Biochemist: This site on the Cellulosilyticum regulatory protein MarR mixes greasy side chains with glutamates, an arginine and a histidine, mostly on helices. How does an antibody cover the nonpolar patches while giving the polar groups partners in place of water?

The target sequence is: MAKQVAVDIQEIGPSKFIFAVLHVLANKIQGVADRGPGDISLKQWLLVIMILQFEEEPPTLTQVSEALGSSRQNVKQLALKLLDKGLIKMEKDSNDARILRLRVCPKCYEYFRGKLVYQEHFLELLYKDIPEEEIKVTARCLQRLLENIIKMEELVNGGYEI

The starting Fv is: VH: DVQLQESGPGLVKPSQSLSLTCTVTGYINIKRQDTNWIRQFPGNKLEWMGYIAIRNFTGYNPSLKSRISITRDTSKNQFFLQLNSVTTEDTATYYCAIQDYKKSYWGQGTLVTVSA VL: DIVLTQSPTIMSVSPGEKVTLTCSASSSINKFMLYWYQQKPGSSPKVWIYSSSKLASGVPARFSGSGSGTSYSLTISSMEAEDAASYFCLQIGNKTNTFGGGTKLELK

Predicted starting complex, target first:
Amino acid sequence: MAKQVAVDIQEIGPSKFIFAVLHVLANKIQGVADRGPGDISLKQWLLVIMILQFEEEPPTLTQVSEALGSSRQNVKQLALKLLDKGLIKMEKDSNDARILRLRVCPKCYEYFRGKLVYQEHFLELLYKDIPEEEIKVTARCLQRLLENIIKMEELVNGGYEI
Amino acid sequence: DVQLQESGPGLVKPSQSLSLTCTVTGYINIKRQDTNWIRQFPGNKLEWMGYIAIRNFTGYNPSLKSRISITRDTSKNQFFLQLNSVTTEDTATYYCAIQDYKKSYWGQGTLVTVSA
Amino acid sequence: DIVLTQSPTIMSVSPGEKVTLTCSASSSINKFMLYWYQQKPGSSPKVWIYSSSKLASGVPARFSGSGSGTSYSLTISSMEAEDAASYFCLQIGNKTNTFGGGTKLELK
Repeated sequence: MAKQVAVDIQEIGPSKFIFAVLHVLANKIQGVADRGPGDISLKQWLLVIMILQFEEEPPTLTQVSEALGSSRQNVKQLALKLLDKGLIKMEKDSNDARILRLRVCPKCYEYFRGKLVYQEHFLELLYKDIPEEEIKVTARCLQRLLENIIKMEELVNGGYEI
Repeated sequence: DVQLQESGPGLVKPSQSLSLTCTVTGYINIKRQDTNWIRQFPGNKLEWMGYIAIRNFTGYNPSLKSRISITRDTSKNQFFLQLNSVTTEDTATYYCAIQDYKKSYWGQGTLVTVSA
Repeated sequence: DIVLTQSPTIMSVSPGEKVTLTCSASSSINKFMLYWYQQKPGSSPKVWIYSSSKLASGVPARFSGSGSGTSYSLTISSMEAEDAASYFCLQIGNKTNTFGGGTKLELK
């Protein structure tokens, strides 16, 4: 097991600690998940999950990109890999042929179903020995950080310099 | 609290279709759940029949595939079983169920007898 | 398609005895997708053990589960009267689910 650089919450405080470790934690989670069984990456999996959040109609590339916080080009590359595996389809919008919509195939659900218990076990290990109250507080904090970063994006897009 | 309740005719004639409704109440919304039909024969053997899940994806027991249809109405929080061309061998207690990773929710079961 | 075989069909056990129930799969299955259900007469089945070895909420500590590949077991360290029930294994597959034939556990 590789040694980790220690980041001490007592030395830098909770807000700076969260800021410093979010990227590192995301990379480590991806590294562990990508060594698991199956032939799609965590990012490809998250794309599938995001497509499934859109209940009324299949989402556009732009809608999924905004929801994931990733560029349209990055999302398109992930989508093309899933398309090549027959797990999604990219279809032209019925009203505007310049718009591509992403739809999950039945084959994807069967693949996902075979991995759902593995993913529940993965989360169980990740949250092992963490009290439910700490998980709830953390989730609320992360939700509010998402709200704040969206506001910051609006400011920067409007010309505000950070 | 979550409750599942099966409803439908308790007696069906051979060669006809068996139709059952599962009504789900409580905090669970079936839209994103694996919702299942299971039957239990006289003599206690359990048989998984099939599921319907997100985007109405279905999976069926191969032994029933030509005769079974599972559908749902998420606006009423209900899902349905249709089993065509029944015989006396289809006499069983029919359960609806939702499977979670750590637990499952089952109805009380309804006996369906197939008899001339 | 996976076949789960449970034997014996009926087992009679005296109070205090150790009980081992077996579930054999026709080909290797994922142990995280292997469940045990308990069913008492007049009631629907309940998840008793999930992920082959983890106890569902409220299940007494005398129960345990183990196994991998094609061979799985449920163990009761000391039989009690309330443990008399039918026990079924279940595997969840990619396309389909499969129940074992069940073992009826009786108090001698």

Structural biologist: All the structures and outcomes here are computed, not measured, so real binding may differ. Numbering runs sequentially along each chain. Antibody residues are marked heavy or light, and the rest are the target's.

Biochemist: The first trial is heavy R32N/light K95Y. Heavy Arg32 forms a salt bridge with target Glu55 and hydrogen-bonds to the Leu52 backbone, while light Lys95 rests against Glu110. Is binding preserved, improved or reduced?

Structural biologist: Greatly reduced, by prediction. The variant has no reliable pose. Losing the arginine's charge pairing may matter, but the two edits cannot be separated.

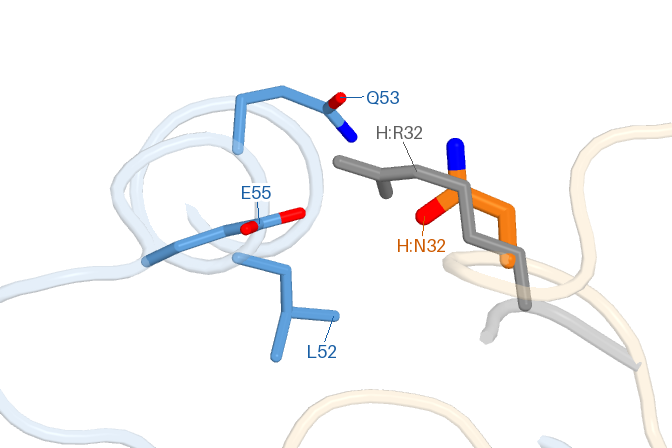
Heavy R32N near target Leu52, Gln53 and Glu55, with the old side chain gray, the new one orange and target residues blue. Here and below, any dashes link polar atoms that lie close in one sampled model; the text counts only contacts that most of the models share.

Biochemist: Heavy Y51N replaces a ring lying against target Tyr109 and Arg113. Suppose I claim it binds better than the incumbent, still our starting design. Agree or disagree?

Structural biologist: Disagree; it is predicted to bind worse. No dependable pose emerges, though asparagine is plausibly too small to replace the ring's packing surface.

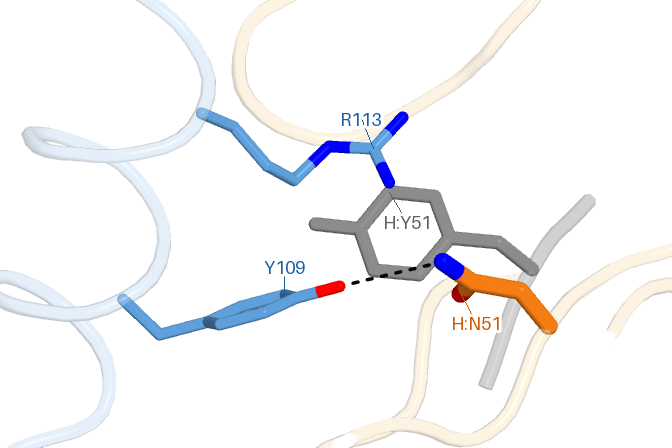
Heavy Y51N beside target Tyr109 and Arg113.

Biochemist: Light Ser51 has no consistent contact with the target. Can you tell me whether light S51D damages the interface?

Structural biologist: No, predicted binding benefits, and this becomes the incumbent. Light Asp51 hydrogen-bonds to target His121, and heavy Tyr101 now does too. The carboxylate probably supplies an acceptor where serine could not reach.

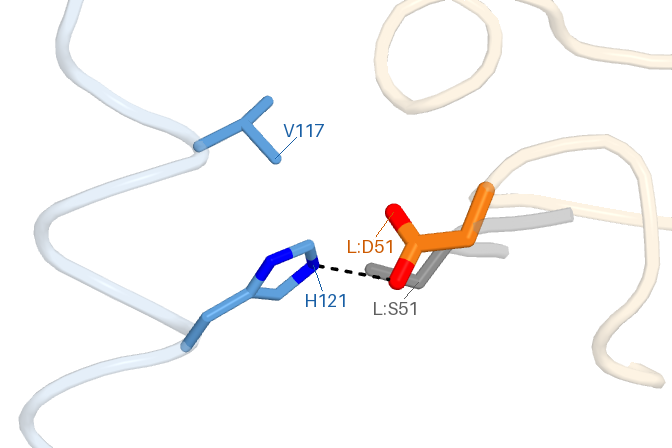
Light S51D with target Val117 and His121.

Biochemist: Light Phe32 sits against target Val117 and His121. Is binding preserved, improved or reduced following light F32L?

Structural biologist: Sharply reduced in the prediction. Leucine only grazes Val117 and Tyr118, and heavy Tyr101 loses its bond to His121, although heavy Arg55 gains contact with Glu55. The broad ring may both cover this patch and steady the neighbouring polar contacts.

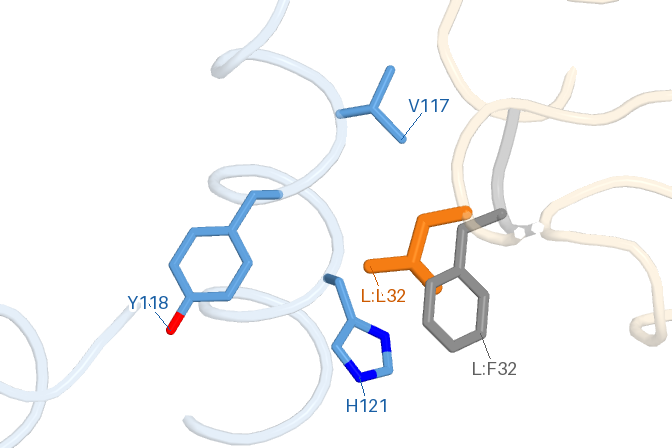
Light F32L with target Val117, Tyr118 and His121.

Biochemist: Take heavy F57L/light D51E. Heavy Phe57 covers target Val104, Cys105, Pro106 and Tyr109, and light Asp51 bonds to His121. The claim is that this beats the incumbent. Do you agree?

Structural biologist: I disagree; modelled binding is weaker. Leucine keeps only Pro106 and Tyr109. Glutamate still bonds to His121 and lies against it and Val117, but heavy Tyr101 loses its His121 bond and heavy Lys102 its salt bridge to Glu124. Either edit could be responsible.

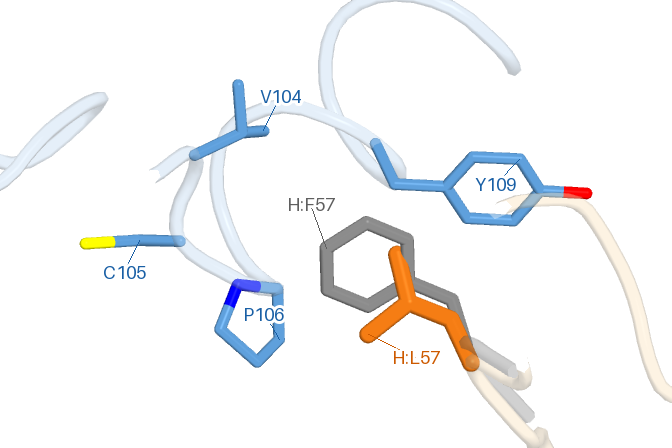
Heavy F57L with target Val104, Cys105, Pro106 and Tyr109.

Biochemist: Heavy Asp34 pairs with the charge of target Arg113 and hydrogen-bonds to Tyr109. Does heavy D34G harm the interface?

Structural biologist: Yes, binding is expected to suffer badly. The variant cannot be placed with confidence. Glycine removes the carboxylate, presumably depriving Arg113 of its countercharge, and may also loosen the loop.

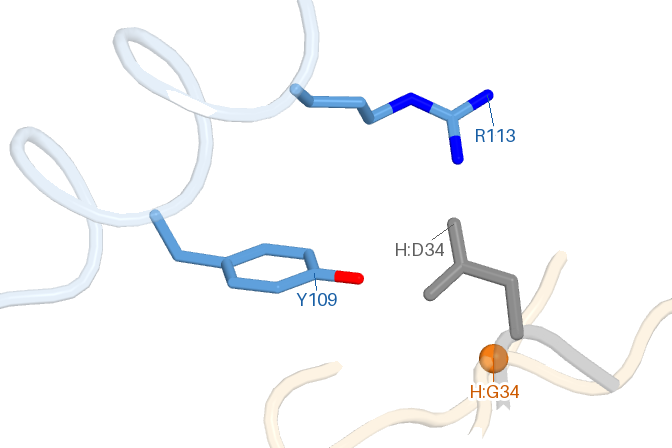
Heavy D34G laid onto the incumbent's pose, with target Tyr109 and Arg113.

Biochemist: Heavy Arg55 hydrogen-bonds to the backbone of target Phe54. Does heavy R55S preserve, improve or reduce binding?

Structural biologist: It reduces predicted binding greatly. There is no trustworthy pose to inspect, but serine is probably too short to reach that backbone.

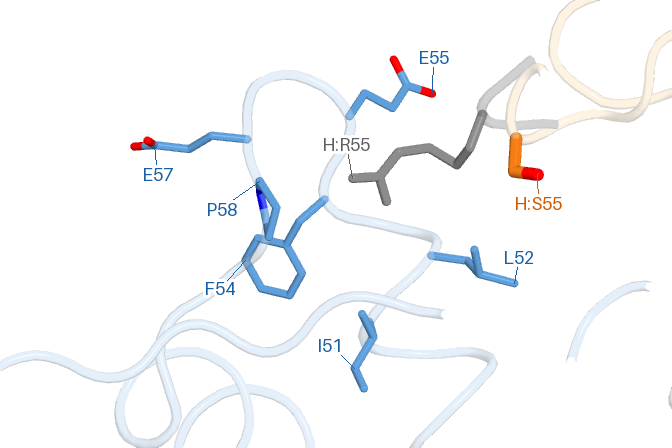
Heavy R55S laid onto the incumbent's pose, near target Ile51, Leu52, Phe54 and Glu55.

Biochemist: Heavy D34E lengthens the acid that meets target Tyr109 and Arg113. Say I call it a better binder than the incumbent. Agree or disagree?

Structural biologist: Agree, it is computed to bind better, and it is carried forward with light S51D. Glutamate keeps the hydrogen bond and salt bridge and also presses against Arg113, while heavy Arg55 gains a bond to the Leu52 backbone. The extra methylene seems to add packing without sacrificing charge pairing.

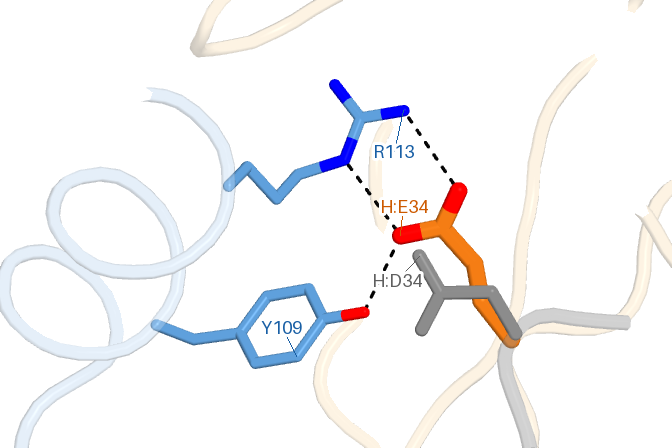
Heavy D34E with target Tyr109 and Arg113.

Biochemist: Heavy F57I replaces the ring over target Val104, Cys105, Pro106 and Tyr109. Would you say it damages the interface?

Structural biologist: Yes, predicted binding suffers. Like leucine, isoleucine retains Pro106 and Tyr109 but misses Val104 and Cys105. That suggests the patch needs the ring's reach as well as its hydrophobicity.

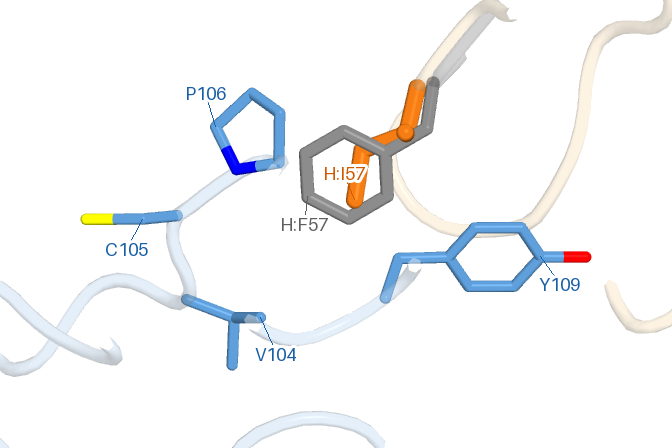
Heavy F57I with target Val104, Cys105, Pro106 and Tyr109.

Biochemist: Heavy R55I/F57L changes that same ring, along with the arginine that now touches target Leu52 and bonds to the Leu52 and Phe54 backbones. Is binding preserved, improved or reduced?

Structural biologist: Reduced, as modelled. Heavy Ile55 still touches Leu52, but its side chain cannot donate hydrogen bonds, and heavy Leu57 again misses Val104 and Cys105. Both losses may contribute.

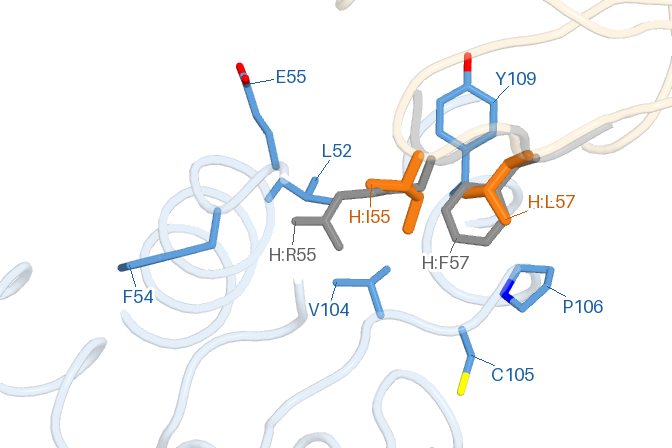
Heavy R55I/F57L with target Leu52, Phe54, Glu55, Val104, Cys105, Pro106 and Tyr109.

Biochemist: Light Asn94 makes a backbone hydrogen bond with target Arg113, and light Asn97 also bonds to that residue. My claim is that light N94Y/N97W outdoes the incumbent. Agree or disagree?

Structural biologist: Disagree; it is expected to bind worse. Light Tyr94 keeps the backbone bond, but light Trp97 merely brushes Arg113, and heavy Lys102 loses its Glu124 salt bridge. Light Lys95 gains a backbone bond to Arg113 and heavy Tyr101 settles against His121, apparently without compensating. I suspect the lost light Asn97 bond, though neither edit is tested alone.

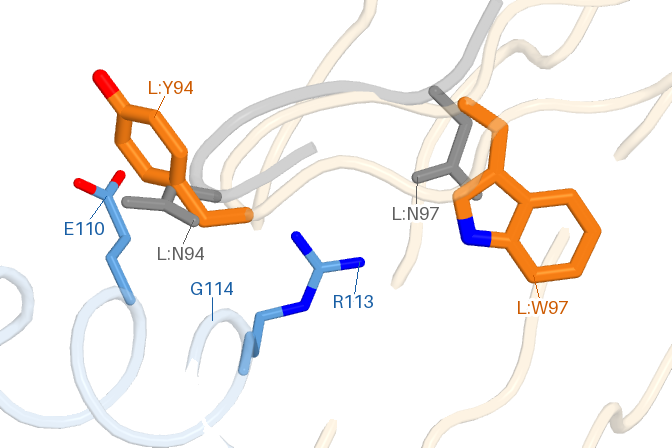
Light N94Y/N97W with target Glu110, Arg113 and Gly114.

Biochemist: Heavy Y51L puts an aliphatic side chain where the ring meets target Tyr109 and Arg113. Is the interface damaged?

Structural biologist: Yes, computed binding weakens. Leucine scarcely reaches either residue, and light Asn94 loses its backbone bond to Arg113, though heavy Glu34 gains packing against Tyr109. With asparagine also falling short, the ring's size and flatness probably matter.

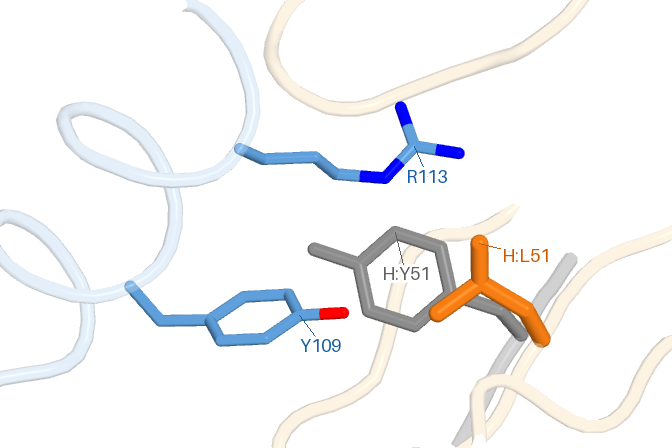
Heavy Y51L with target Tyr109 and Arg113.

Biochemist: Light Met33 leans on target Val117. After light M33V, is binding preserved, improved or reduced?

Structural biologist: Roughly preserved in the prediction, so the incumbent stays. Valine hardly meets Val117. Heavy Tyr101 gains packing against His121, while heavy Asp100 comes near the like-charged Glu120. These shifts may cancel, or the methionine may contribute little.

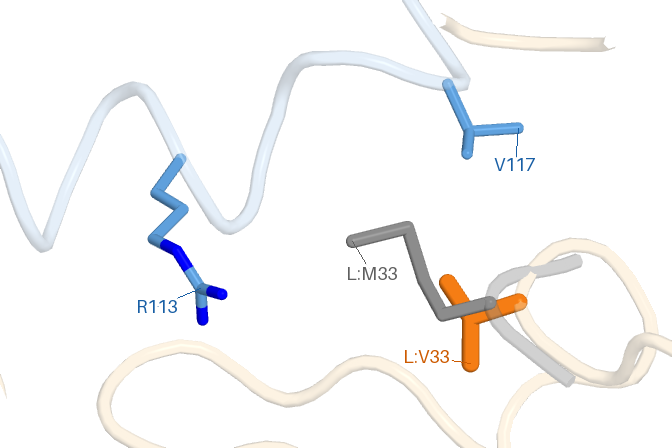
Light M33V with target Arg113 and Val117.

Biochemist: Consider heavy D100Y/light M33S. Heavy Asp100 has no persistent target contact in the incumbent, and light Met33 touches Val117. I claim the variant binds better. Agree or disagree?

Structural biologist: Agree, predicted binding improves, and it becomes the incumbent. Heavy Tyr100 lies against target Leu116 and Glu120 and hydrogen-bonds to Glu120, while light Ser33 makes no lasting contact. Heavy Tyr101 gains packing against His121, and heavy Lys102 loses its Glu124 salt bridge. Replacing an acid near Glu120 with an aromatic donor is a plausible explanation, but the gain belongs to the pair.

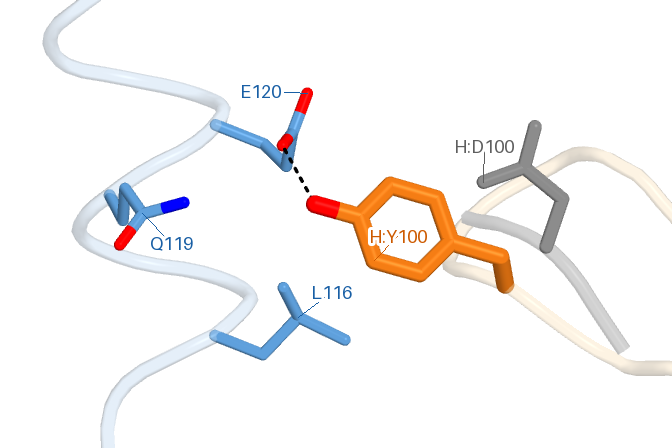
Heavy D100Y with target Leu116, Gln119 and Glu120.

Biochemist: Which design is best overall?

Structural biologist: The one carrying heavy D34E/D100Y and light M33S/S51D. It is predicted to bind far better than the start, with a confidently modelled interface.

Its sequence is: VH: DVQLQESGPGLVKPSQSLSLTCTVTGYINIKRQETNWIRQFPGNKLEWMGYIAIRNFTGYNPSLKSRISITRDTSKNQFFLQLNSVTTEDTATYYCAIQYYKKSYWGQGTLVTVSA VL: DIVLTQSPTIMSVSPGEKVTLTCSASSSINKFSLYWYQQKPGSSPKVWIYDSSKLASGVPARFSGSGSGTSYSLTISSMEAEDAASYFCLQIGNKTNTFGGGTKLELK

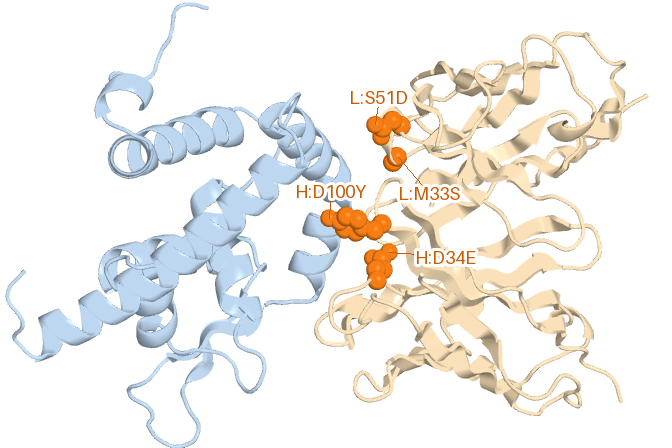
The whole final complex, with the target pale blue, the antibody pale orange and side chains that differ from the start as orange spheres.

Biochemist: So what does this target want from a binder?

Structural biologist: The predictions favor aromatic rings set beside well-placed polar partners. Around target Tyr109 and Arg113, that means an acid at heavy 34, preferably glutamate, tyrosine at heavy 51, and probably a small hydrogen-bonding residue at light 97. Heavy Phe57 spans the patch from Val104 to Tyr109. Heavy Arg55 gives the Leu52 and Phe54 backbones a long donor, while heavy Lys31 and Arg32 pair with Glu55.

Along target Leu116 to His121, they favor light Phe32 for packing, light Asp51 as an acceptor and heavy Tyr101 for both. Heavy Tyr100 is favored together with light Ser33, at a position that appears tolerant.

They argue against trading the rings at heavy 51, heavy 57 or light 32 for smaller side chains, even greasy ones, against removing the acid at heavy 34, and against shortening heavy Arg55. More tentatively, since the evidence comes from paired edits, avoid giving up heavy Arg32 or placing bulky aromatics at light 94 and 97 together.